The target is a CENP-V/GFA domain-containing protein from Gammaproteobacteria.

Target sequence: MVTGSCICNTIEFEVAGDDFEVVQCHCSKCRRITGSTADAMIVVPRNTLTWIKGLESISTYKSENGGGRSFCGNCGGPLPNEDGDVYWVPAGILNGDYKATVKAHIYVGSKLPWEEIGGSAPQYEENVT

Starting nanobody sequence: QVQLQESGGGLVQAGGSLRLSCAASGTSLEYSKTGWYRQAPGKEREFVAAISLLGSTKYADSVKGRFTISRDNAKNTVYLQMNSLKPEDTAVYYCAVKVYIGGGIDETEYWGQGTQVTVSS

Co-folded model of the target and the binder:
Amino acid sequence: MVTGSCICNTIEFEVAGDDFEVVQCHCSKCRRITGSTADAMIVVPRNTLTWIKGLESISTYKSENGGGRSFCGNCGGPLPNEDGDVYWVPAGILNGDYKATVKAHIYVGSKLPWEEIGGSAPQYEENVT
Amino acid sequence: QVQLQESGGGLVQAGGSLRLSCAASGTSLEYSKTGWYRQAPGKEREFVAAISLLGSTKYADSVKGRFTISRDNAKNTVYLQMNSLKPEDTAVYYCAVKVYIGGGIDETEYWGQGTQVTVSS
């Protein structure tokens, strides 16, 4: 089990497992929603994520095309977002020692020009093909 | 560009079997949600089956136990195995793929042209 929370700790959750795959997306929407160079995401089965507290404080952005993101209504910190039978988990909010491997960088055609992507994971101009 | 090619339709007698294929180019089905939908003449398009990016499956009640959706990641192809076919299964079958962007911040849906399935009594 791996725990996570927003920065204000109003909302806490846990995820089953200890070895995760991370995808980093460099598209303009991901840069805007995070305020960073990329969005680092982990996808997990819905039934492996349990909310510990603060569920009522979750705010949700819903895209016009059917996607979205969840945030803490108090501090604005990013949170896991439910989409059907999965959760999209921001990798940076997980606590403790766990194993993670960056599987891919996607939409690197839209990365900020001053960013240098490190590591050896495959880079895709757009989505994984 | 993302393109979907359905195949495997045709004429079959009631009680028979068919396997539909949806082959994709321009996107990975491993990281997408793929569904099958069908539309009979004069009726609205209805959900048949779906497989998520993590491999979990869902089925319409009318096809549970008879149809099986599966994905072959090496061939970038999703299949619909249809057994114990009934005349009411007659329809054009469409493959649809939901491609996620940025870990689900956005998504785009693509549709195939459809393949005819006709079940004679």

All structures and effects of mutations described here are computational predictions, not measurements.

The first candidate, with binder mutations S28M and I105Q, is predicted to diminish binding sharply. In the starting design, S28 in CDR1 makes a backbone hydrogen bond with target V128, while I105 in CDR3 rests against target I33, Y61 and R69. Polar glutamine may suit that partly hydrophobic patch poorly, but the candidate cannot be placed reliably. The starting design remains the incumbent, the best so far.

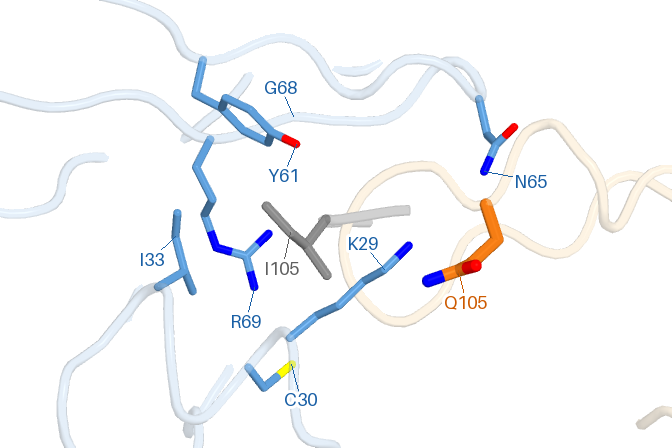
I105Q is overlaid on the earlier pose near target I33, Y61 and R69, with the old side chain gray, the new one orange and target residues blue. Here and below, any dashes link polar atoms that lie close in one sampled model; the text goes by what most predictions agree on, which may be fewer bonds.

T27L with L54F is predicted to be tolerated, without a gain, and neither is kept. T27 only grazes target V128, whereas L27 lies against target N127. In CDR2, F54 covers the same nonpolar target residues as leucine (V43, V44, P45 and V86), suggesting room for either side chain.

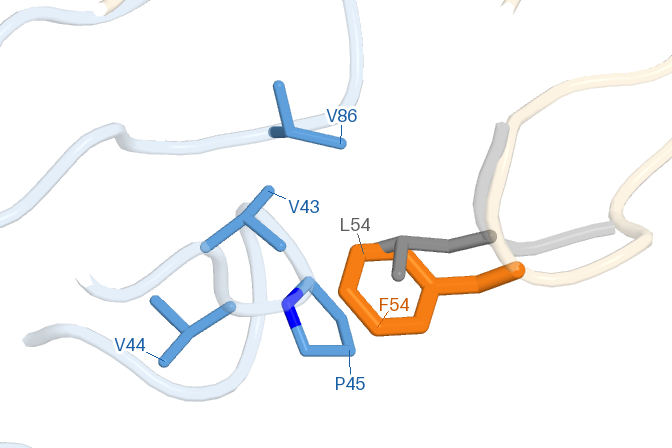
L54F is shown with target V43, V44, P45 and V86.

Combining G104P and I105Y gives a large predicted loss. Binder G104 shares a backbone hydrogen bond with target G68. Proline lacks an amide hydrogen and restricts the loop, while tyrosine adds bulk where I105 meets the target. Either could disturb CDR3, though no dependable binding geometry emerges to show how.

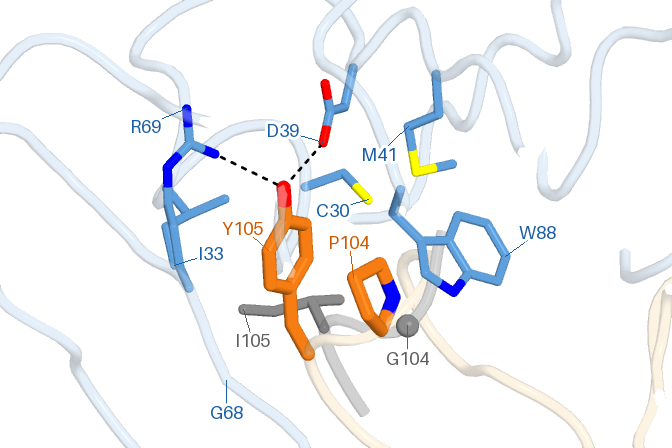
G104P and I105Y appear beside target I33, G68, R69 and W88.

The pair S28V and D106T is computed to be unfavorable. Binder S28 lies against target V128, and D106 forms a salt bridge with target K29 and hydrogen bonds with target S63 and N65. Neutral threonine cannot supply that salt bridge, a possible cause, but the candidate's placement is too uncertain to assign new contacts.

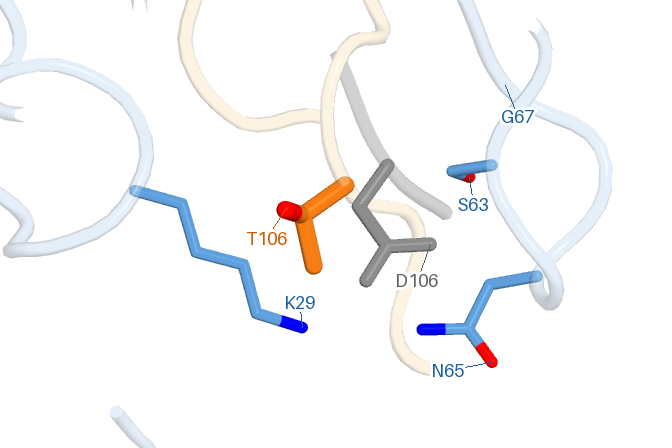
D106T is shown among target K29, S63 and N65.

With G104S and E107P, computed binding is essentially unchanged. S104 keeps the backbone bond to target G68, hydrogen-bonds to target N81 and touches target D83 and W88. P107 removes a negative charge near D83 and contacts target N65 and G67 instead of G66. The added contacts bring no net benefit, so the incumbent stays.

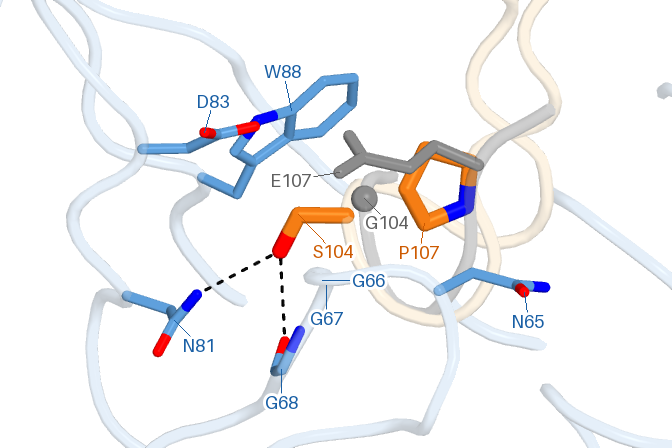
G104S and E107P appear with target N65, G67, G68, N81, D83 and W88.

S28I together with G104P is predicted to be damaging. The original residues bond to the backbones of target V128 and G68, respectively, and the candidate has no reliable pose. Both candidates with P104 fare poorly, which hints at a backbone requirement there, although neither isolates the proline.

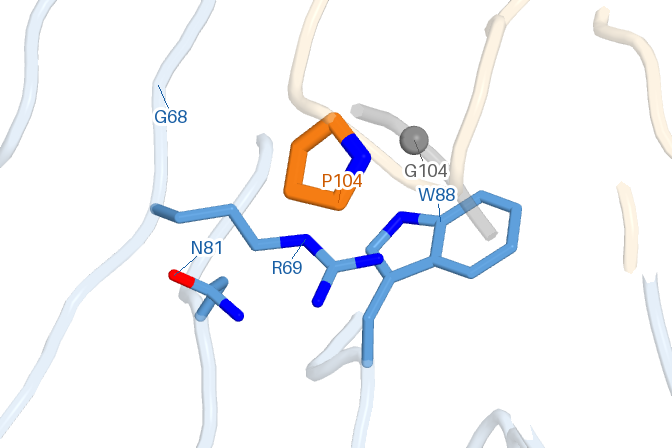
G104P is shown near target G68, R69, N81 and W88.

Pairing L54F with E107T is predicted to boost binding, and this candidate becomes the incumbent. F54 retains the hydrophobic contacts with target V43, V44, P45 and V86. T107 replaces a carboxylate near target D83 and hydrogen-bonds to the backbone of target N65. Elsewhere, binder I105 gains contact with target K29, and binder L53 leaves target W88. L54F was neutral alongside T27L, but neither mutation is tested alone, so the gain belongs to the pair.

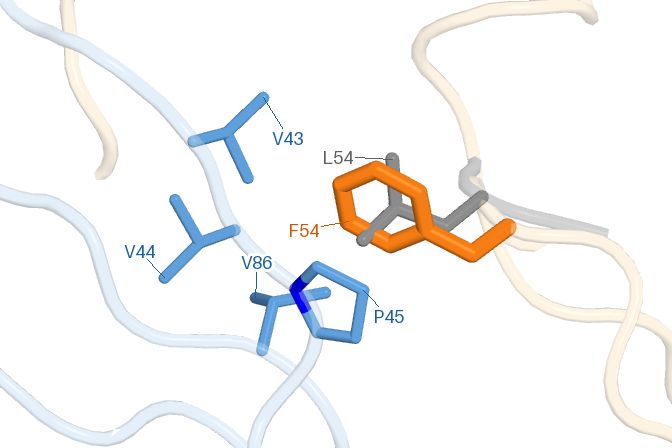
L54F appears against target V43, V44, P45 and V86.

When Y31F and L53Q are introduced, computed binding goes down. F31 still touches target K103 and V128 and adds target V23, but without the hydroxyl it loses the hydrogen bond to K103. L53 rests on target V43, whereas Q53 only skims V43, V86 and W88. The lost bond or the looser nonpolar contact could be responsible.

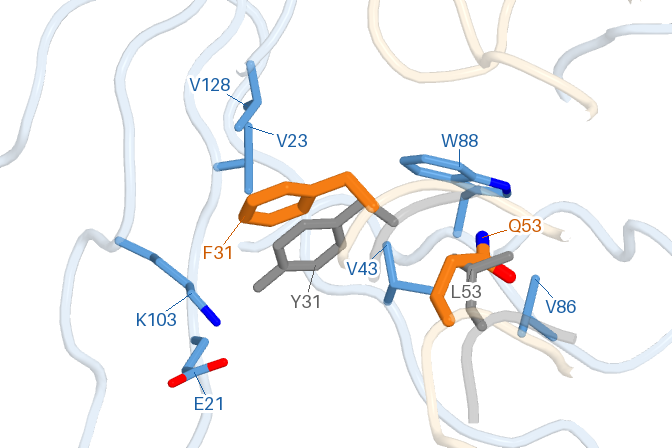
Y31F and L53Q are shown with target V23, V43, K103 and V128.

S28A with Y100N is predicted to be neutral and is not adopted. Binder position 28 moves from target V128 to Y124, while N100 keeps tyrosine's contact with target W88 but not its backbone bond to target N127. The pose shifts, bringing binder V2 and G26 to target E126, which may offset polar contacts lost from CDR3.

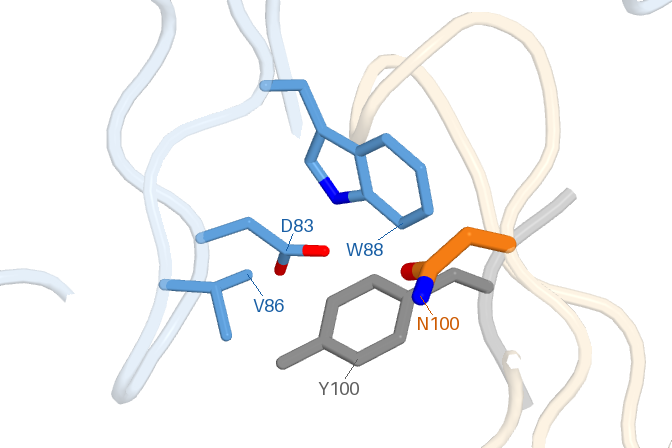
Y100N appears beside target D83, V86 and W88.

The candidate carrying G104V and D106L is computed to be strongly unfavorable. V104 preserves the backbone bond with target G68 and reaches target N81 and W88. L106 gives up the salt bridge to target K29 and the hydrogen bond to target S63. Binder I105 and T107 also lose their respective contacts with target R69 and N65, suggesting a disturbance along the loop.

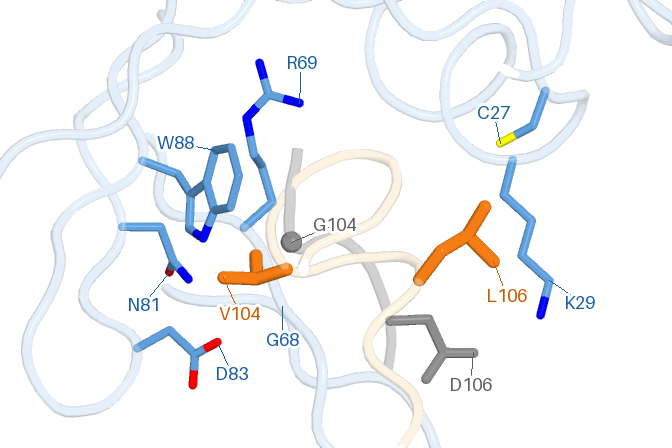
G104V and D106L are shown with target K29, G68, N81 and W88.

S56Y and I101L leave computed binding about level. Both enlarge residues that had little contact: Y56 meets target P45 and hydrogen-bonds to target N47, and L101 settles against target Y107. Binder K33 also gains a salt bridge with target D85, while binder I105 loses packing against target G68. The contacts do not explain the absence of a gain, and the incumbent is retained.

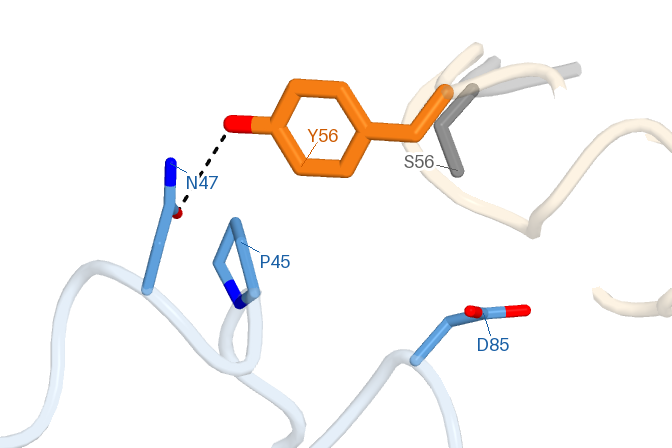
S56Y appears near target P45, N47 and D85.

Y31G plus L53N produces a predicted loss. Glycine removes the ring that lay against target K103 and V128, leaving no stable contact, and N53 touches target V86 instead of V43. As with Y31F and L53Q, the result suggests that Y31, L53 or both are useful.

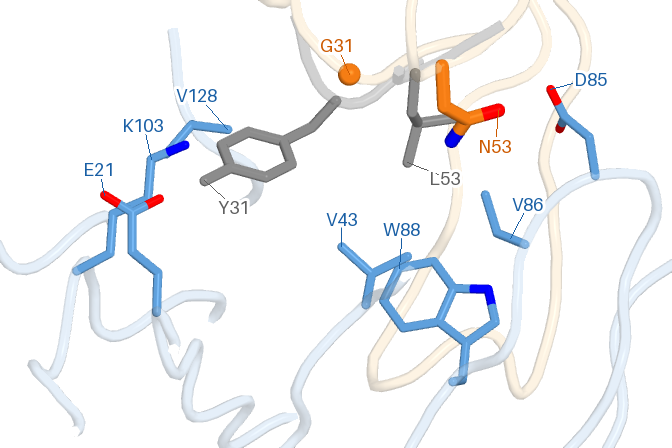
Y31G and L53N are shown with target V43, V86, K103 and V128.

S28K combined with I105L is predicted to be advantageous, and both pass into the incumbent. K28 contacts target T129 in place of V128. L105 trades target I33 for C30, while keeping contact with target K29, Y61, G68 and R69 and backbone bonds to target S63 and G68. Binder T107 gains a backbone bond with target G66 as D106 loses its bond to S63. Leucine seems to preserve the hydrophobic fit with a different shape, though its contribution cannot be separated from that of K28.

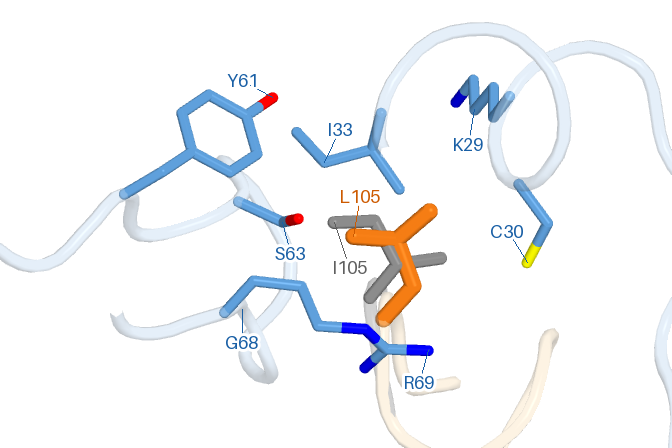
I105L appears among target K29, C30, I33, Y61 and R69.

D106L and T107R are together predicted to diminish binding. L106 touches target K29 but cannot pair with its charge. R107 loses the bond to target N65 and forms a salt bridge with target D83, while binder K98 loses its own bridge to D83. The new ion pair may thus merely replace an old one, leaving the loss at K29 uncompensated.

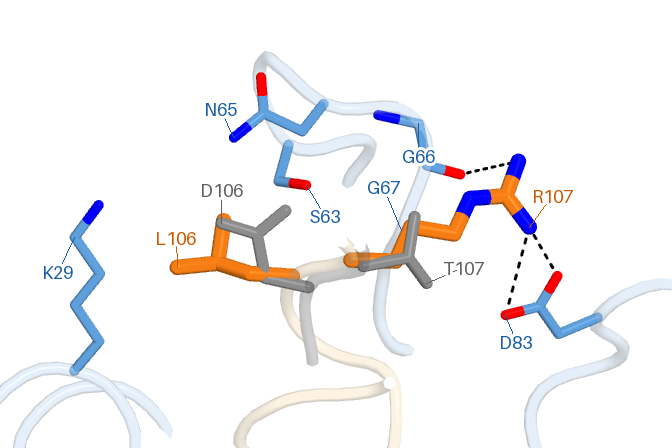
D106L and T107R are shown with target K29, N65, G66 and D83.

For Y31F with L105S, computed binding goes down steeply. F31 keeps contact with target V128 and adds target K103. Small, polar S105 retains the backbone bond to target G68 and contact with target R69, but no longer reaches target K29, C30, Y61 or S63. Binder I101 and G103 lose interactions too. Vacating the patch under L105 is a plausible cause, although Y31F also appeared in an earlier loss.

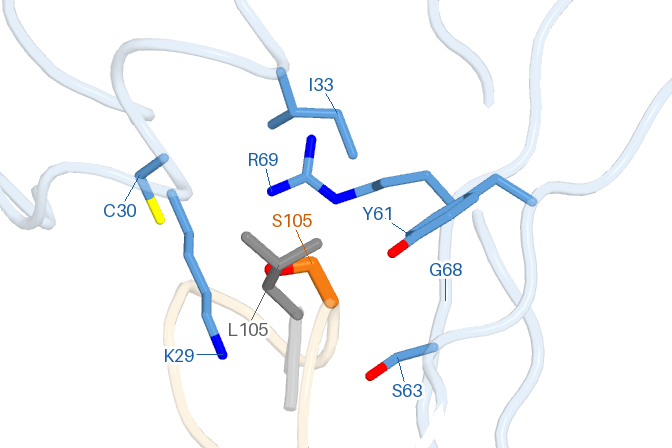
L105S appears beside target K29, C30, Y61, G68 and R69.

D106E with T107E yields a predicted gain, and this candidate replaces the incumbent. The longer E106 keeps the salt bridge with target K29 and also lies against that residue. E107, restoring the starting identity, exchanges hydrogen bonds to the backbones of target N65 and G66 for one to G67. It again sits near target D83, so that like charge appears acceptable in this setting. Either mutation could account for the gain.

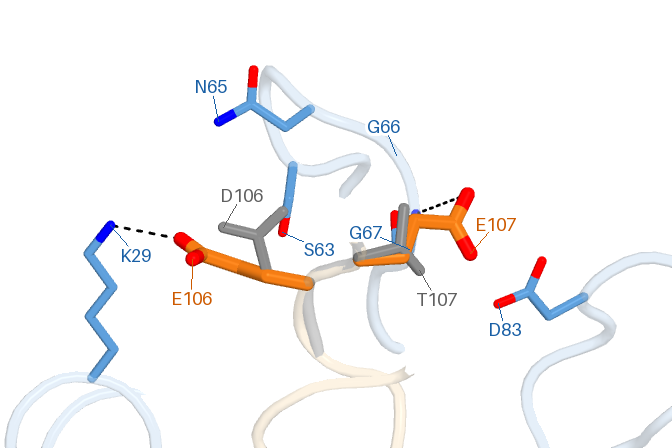
D106E and T107E are shown with target K29, G66, G67 and D83.

The best design overall carries S28K, L54F, I105L and D106E. It shows a large predicted gain over the start, with an interface modelled at moderate confidence.

Final sequence: QVQLQESGGGLVQAGGSLRLSCAASGTKLEYSKTGWYRQAPGKEREFVAAISLFGSTKYADSVKGRFTISRDNAKNTVYLQMNSLKPEDTAVYYCAVKVYIGGGLEETEYWGQGTQVTVSS

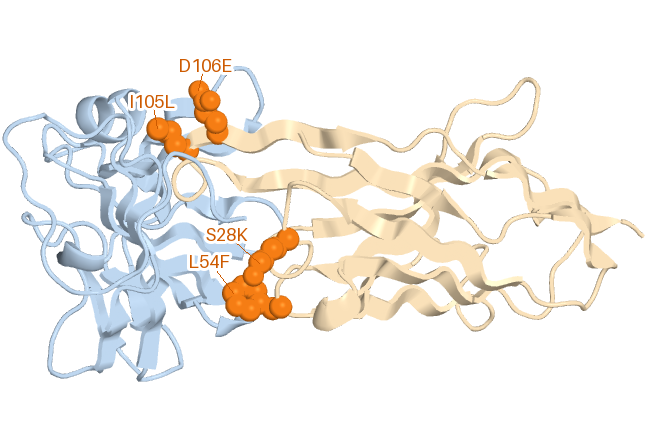
The whole final complex is shown with the target pale blue, the binder pale orange and side chains that differ from the start as orange spheres.

The predictions favor a binder whose CDR3 glycines at 102 to 104 make backbone hydrogen bonds with target G68 and R69. They then favor an aliphatic side chain such as leucine at 105, against target C30 and Y61, and an acidic one at 106 to pair with target K29. Supporting contacts come from a large hydrophobic residue at binder position 54, over target V43 to P45 and V86, and from binder K28 and Y31 at the target's C-terminus. Binder Y100 meets target W88 and binder E107 meets target G66 and G67, but both positions appear more permissive.

Because mutations come in pairs, the cautions are inferences. The predictions disfavor proline at binder position 104, glutamine, serine or tyrosine at 105, loss of the negative charge at 106, and replacing Y31 while making position 53 polar. Extra contacts alone do not reliably raise computed binding.